The target is RelE, a bacterial translation repressor. The site is a mostly helical surface where proline, valine, leucine and tyrosine side chains lie among acidic residues, with arginines at one end.

Target sequence: MKTAWTLEARIDRSEIYTRIEDDDPVAALNMDELFEKRAADLIKHSMLGRAGRVSGTRELVVHPNYILIYDIAGDTIRILRVLHAAQHWPSKKH

The starting design, a 65-residue minibinder: DAERREKEAGKAILPMLREILAENPDISPEEFGRILRERVEAAGLPPSAFSLASRMLKYVIRMRQ

Here is the predicted structure of the unmutated complex.
Amino acid sequence: MKTAWTLEARIDRSEIYTRIEDDDPVAALNMDELFEKRAADLIKHSMLGRAGRVSGTRELVVHPNYILIYDIAGDTIRILRVLHAAQHWPSKKH
Amino acid sequence: DAERREKEAGKAILPMLREILAENPDISPEEFGRILRERVEAAGLPPSAFSLASRMLKYVIRMRQ
Repeated sequence: MKTAWTLEARIDRSEIYTRIEDDDPVAALNMDELFEKRAADLIKHSMLGRAGRVSGTRELVVHPNYILIYDIAGDTIRILRVLHAAQHWPSKKH
Repeated sequence: DAERREKEAGKAILPMLREILAENPDISPEEFGRILRERVEAAGLPPSAFSLASRMLKYVIRMRQ
């Protein structure tokens, strides 16, 4: 098993980091390192998250304010999004 | 206290990282680390700031890949 971060998930991580960084660069760093660690935990525990709101996805609460959305494609755990826990997702398509 | 001092060190290191990248957009990780260490030393930051600078550098390098 291995992890892969989608472009959307990488953008999510970057936006979260930037939002925190201006006030507290250390807190921003701690949060991003937590995301990386919790995604790595899925390598040995791929079913750790709950069945997600979107069929075929799973959701791992990694912090009271943040969840990882992921799926399992063959031997790869794909991190699809990093969302604030109160955030609406998925956005309605047209 | 120690948490406050670390936060202040992070705020001092952040512009150093940004300046180095602005001056050297294609800098190698090795050269980036060398220059950053020199600036942290020159600013008179405490020894604990070197480990923090290393963590911040790792993030920056990863995000540029």

The binder meets the site with its first and third helices. All structures and binding effects described here are computed, and none is measured. Each variant makes replacements in the incumbent, the best binder so far, and is compared with it.

## R18->K

In helix 1, R18 forms salt bridges with target E21 and D22. What does R18->K do?

Predicted affinity holds steady, and the incumbent stays. Lysine only grazes E21, so those salt bridges seem to contribute little.

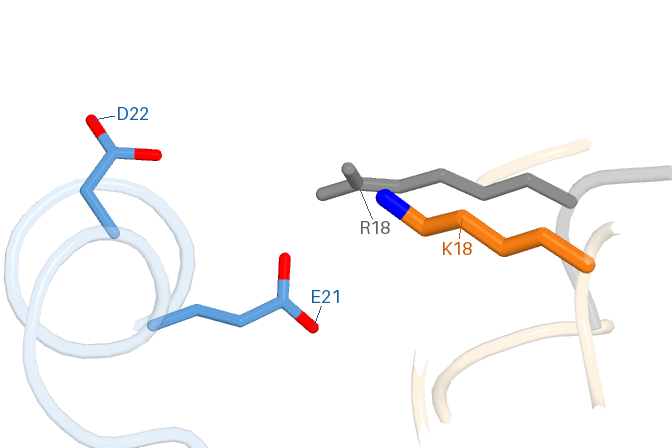
R18->K beside target E21 and D22, with the old side chain gray, the new one orange and target residues blue. Throughout, dashed lines are the polar contacts of just the one model drawn; the description keeps to bonds found in a majority of the models.

## Y59->D

In helix 3, Y59 rests against target Y17, L29 and D32. How does Y59->D fare?

Predicted affinity falls sharply, and no reliable bound arrangement emerges. Losing the ring while placing a negative charge near D32 is the likely cause.

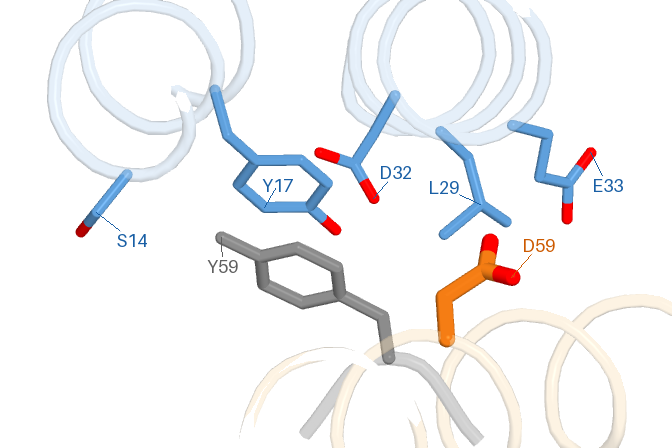
Y59->D laid onto the earlier design's pose, with target S14, Y17, L29, D32 and E33.

## G10->I/K11->R

In helix 1, G10 skims target P25 and K11 leans on it. What follows from G10->I/K11->R?

The variant comes out behind in the prediction, with its placement uncertain. Isoleucine may crowd a close approach, though the two effects cannot be separated.

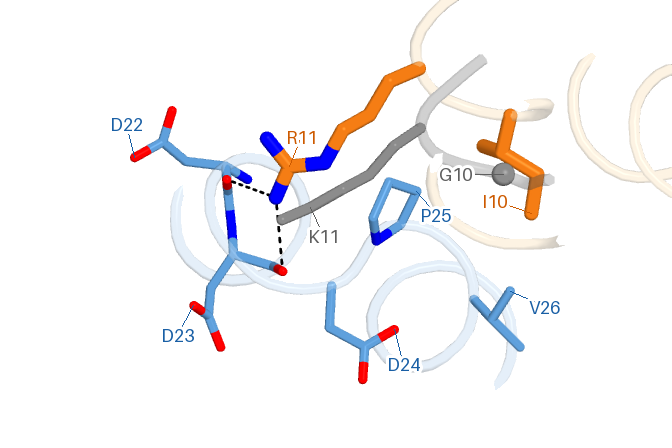
G10->I/K11->R with target residues D22 through V26.

## K11->H/R55->E

K11 touches target P25, while R55 in helix 3 lies against target L29, hydrogen-bonds to N30 and forms a salt bridge with E33. What about K11->H/R55->E?

Predicted affinity falls steeply, leaving no trustworthy complex to inspect. Reversing the charge opposite E33 probably causes repulsion, but histidine may share the blame.

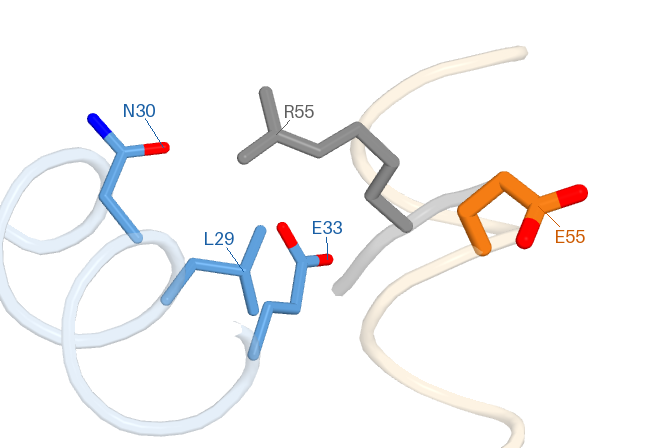
R55->E laid onto the earlier design's pose, with target L29, N30 and E33.

## E6->W/Y59->N

E6 in helix 1 contacts target V26, and Y59 spans target Y17, L29 and D32. Where does E6->W/Y59->N land?

It comes out far behind in the prediction and cannot be placed with confidence. Removing the tyrosine ring again is a plausible cause, although tryptophan's own effect is unknown.

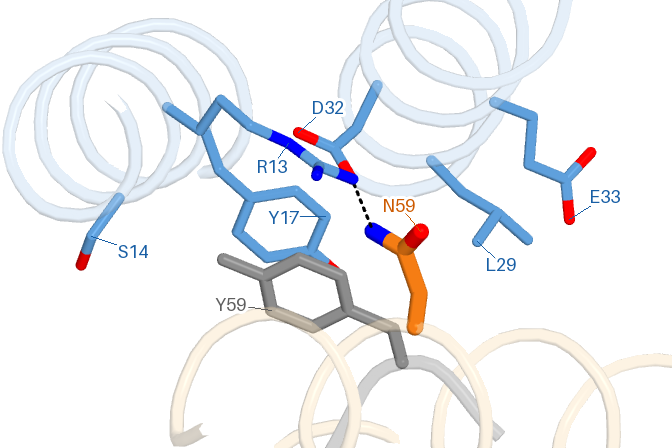
Y59->N among target residues including Y17, L29 and D32.

## L14->S

In helix 1, L14 presses against target E21. What happens with L14->S?

Predicted affinity rises sharply, and this variant becomes the incumbent. Serine hydrogen-bonds to E21 and touches target P25, while binder R62 gains a salt bridge with target E36. A small hydroxyl-bearing side chain probably suits the glutamate better than a greasy one.

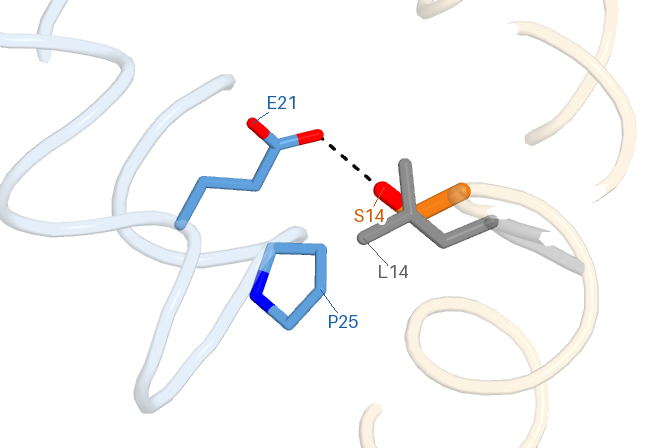
L14->S with target E21 and P25.

## S14->V

Binder S14 now bonds to target E21 and contacts P25. How does S14->V compare?

Valine comes out behind in the prediction. It touches both residues, but its side chain cannot hydrogen-bond, which supports the idea that the hydroxyl matters.

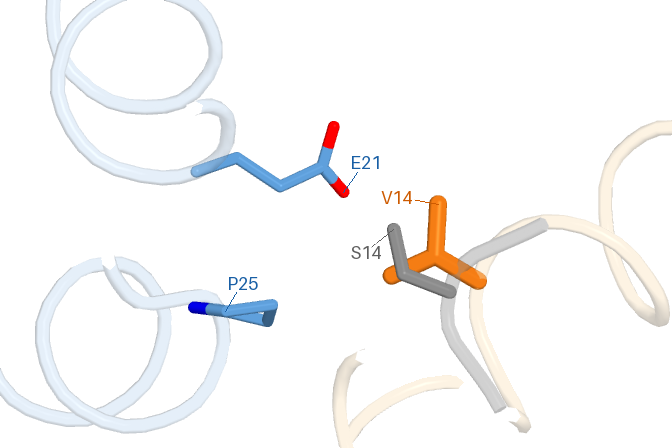
Binder S14->V with target E21 and P25.

## G10->E/K11->E

G10 lightly brushes target P25 and V26, and K11 rests on P25. What is the effect of G10->E/K11->E?

Predicted affinity falls a long way, and the binding geometry becomes uncertain. The glutamates may be repelled by target D23 and D24, or position 10 may lack room for a side chain.

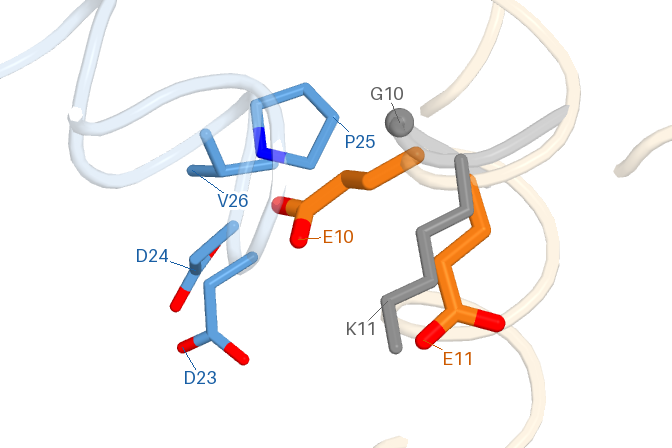
G10->E/K11->E laid onto the earlier design's pose, with target D23, D24, P25 and V26.

## K11->L

With K11 lying against target P25, what does K11->L do by itself?

Predicted affinity falls. Leucine still touches P25, so the contacts do not explain the loss. Lysine's positive charge may be useful near this acidic surface.

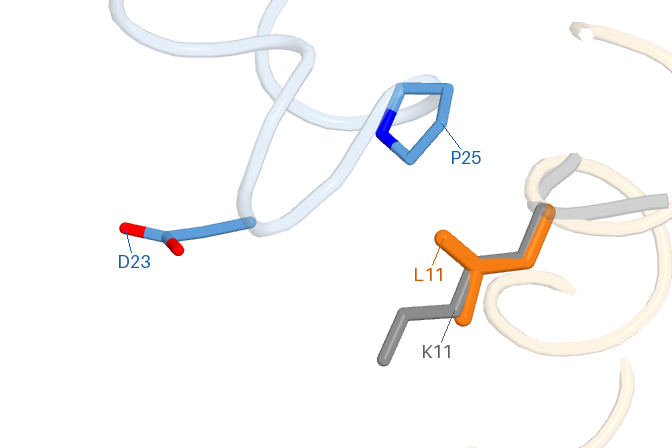
K11->L with target D23 and P25.

## R62->W

Near the end of helix 3, R62 makes a backbone hydrogen bond with target R10 and a salt bridge with E36, and sits close to the like-charged R13. How does R62->W fare?

It comes out ahead in the prediction and is carried forward. Tryptophan lies against target W5, R10 and R13. Broad ring contact and relief from charge repulsion apparently outweigh the lost salt bridge.

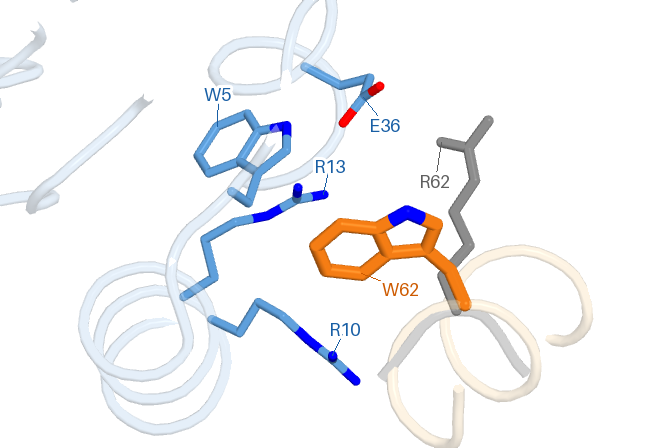
R62->W with target W5, R10, R13 and E36.

## D1->S/M63->R

D1, at the binder's tip, has no lasting target contact. M63 in helix 3 touches target R13 and S14 and makes a backbone hydrogen bond with R10. What comes of D1->S/M63->R?

Predicted affinity rises, and both replacements join the incumbent. S1 still has no steady partner, and R63 only skims target R10 and S14. Binder W62 gains a backbone hydrogen bond with target R10 but leaves W5, and binder M56 eases off target P25. These shifts offer no clear explanation, and neither replacement can be credited alone.

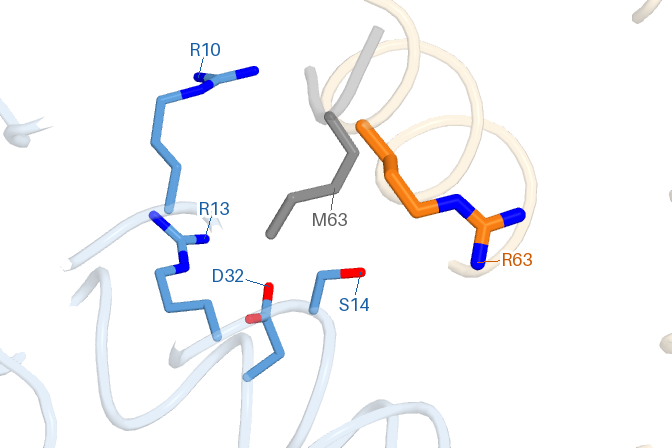
M63->R with target R10, R13, S14 and D32.

## L52->A

In helix 3, L52 sits against target V26. What if L52->A shortens it?

The variant comes out behind in the prediction. Alanine merely grazes target L29, although binder M56 settles back onto target P25. The lost hydrophobic contact with V26 is the likely cost.

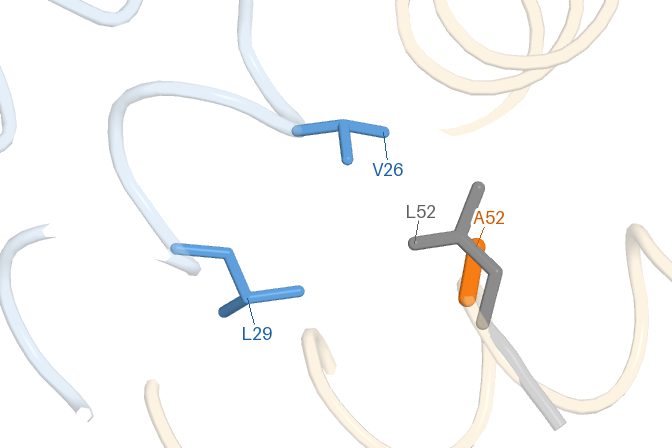
L52->A with target V26 and L29.

## Y59->R

In the incumbent, Y59 contacts target Y17 and D32. How does Y59->R compare?

Predicted affinity falls. Arginine keeps both contacts and adds a salt bridge with D32, but brings its charge near target R13. That repulsion, or the missing ring, may outweigh the new pairing.

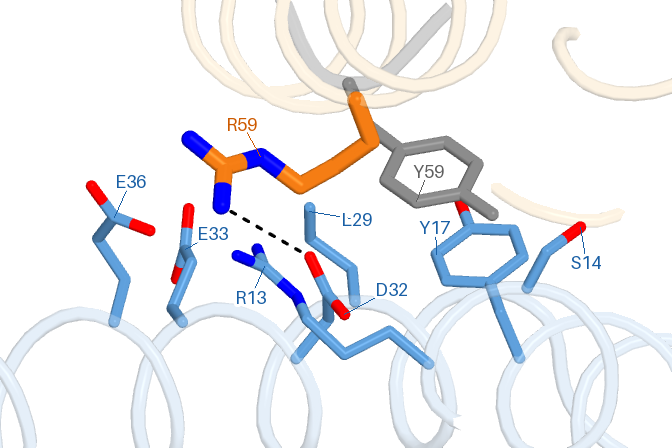
Y59->R among target residues including R13, Y17 and D32.

## K7->H

In helix 1, K7 lies against D24 in a target loop. What does K7->H bring?

Predicted affinity is essentially unchanged, so lysine stays. Histidine keeps the contact and adds a hydrogen bond to D24, perhaps only making up for the lost positive charge.

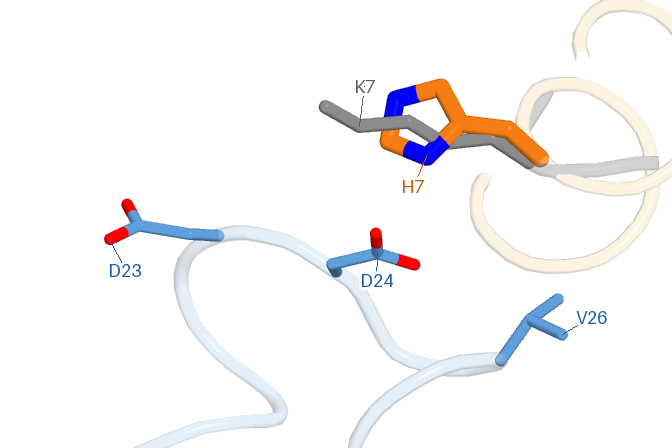
K7->H with target D23, D24 and V26.

## L52->F

L52 still rests on target V26. What if L52->F enlarges it?

This variant comes out far behind in the prediction. Phenylalanine reaches target P25, V26 and L29, and binder Y59 regains L29, so contacts alone do not explain the result. Taken with alanine, it suggests that this spot suits leucine's size and shape.

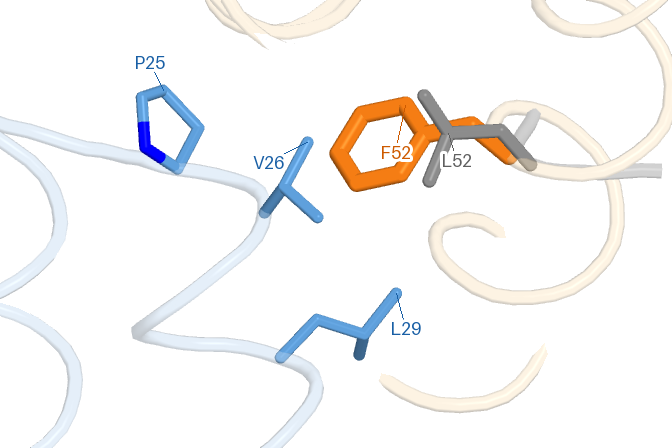
L52->F with target P25, V26 and L29.

## M56->W

M56 in helix 3 makes only glancing contact with target Y17, P25 and L29. What follows from M56->W?

Predicted affinity falls sharply. Tryptophan presses on L29 and binder R63 gains a backbone hydrogen bond with target R10, but binder S14 loses its bond to target E21. The bulky ring may shift the binder enough to break it.

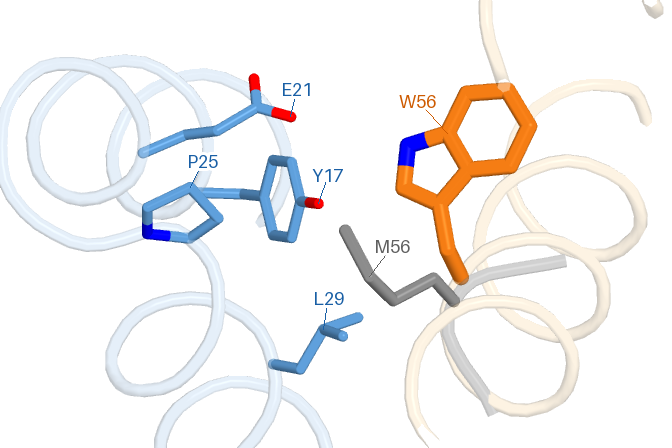
M56->W with target Y17, E21, P25 and L29.

## R55->Q

R55 engages target L29, N30 and E33. What happens with the polar but neutral R55->Q?

There is a large fall in predicted affinity, and no dependable bound arrangement. Glutamine is shorter and cannot form the salt bridge, which points to arginine as an anchor.

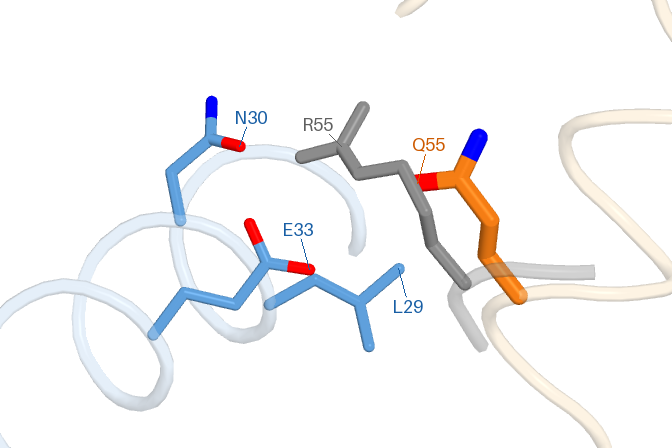
R55->Q with target L29, N30 and E33.

## R55->K/W62->H

R55 meets target L29, N30 and E33, while W62 lies on target R10 and R13 with a backbone hydrogen bond to R10. Where does R55->K/W62->H land?

It comes out far behind in the prediction, its placement unresolved. Lysine keeps the charge but may miss arginine's reach and hydrogen bonding, and histidine offers less surface than tryptophan. Either or both could be responsible.

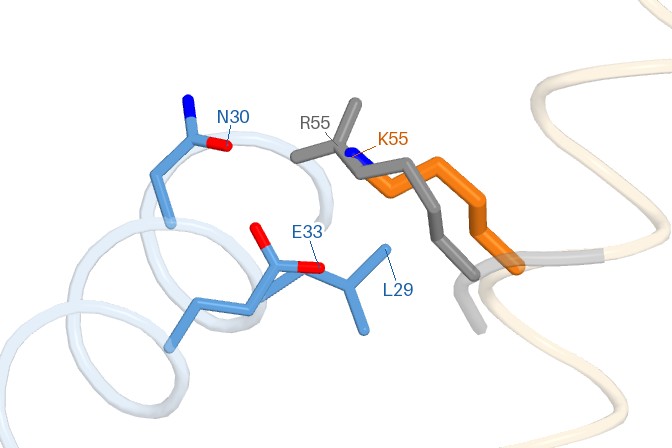
R55->K with target L29, N30 and E33.

## What the predictions favor

The best design carries D1->S/L14->S/R62->W/M63->R. It comes out far ahead of the start in the prediction, with a confidently modelled interface.

Its sequence: SAERREKEAGKAISPMLREILAENPDISPEEFGRILRERVEAAGLPPSAFSLASRMLKYVIWRRQ

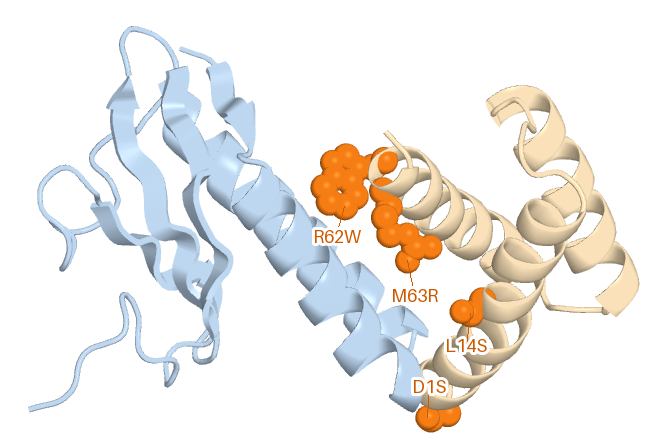
The final complex, with the target pale blue, the binder pale orange and side chains that differ from the start as orange spheres.

On helix 3, the predictions favor arginine at 55 facing target L29, N30 and E33, tyrosine at 59 against target Y17 and D32, leucine at 52 on target V26, and tryptophan at 62 over target R10 and R13. On helix 1, they favor a small hydrogen-bond donor at 14 for target E21, and lysine at 11 beside target P25. Binder positions 7 and 18 each tolerate the one alternative tried.

They disfavor large rings at 52 and 56, trimming 52 to alanine, hydrophobic side chains at 14, and giving up R55 or Y59. Keeping binder G10 and avoiding new negative charges opposite the target's acidic residues also look prudent, though that evidence comes mostly from paired replacements.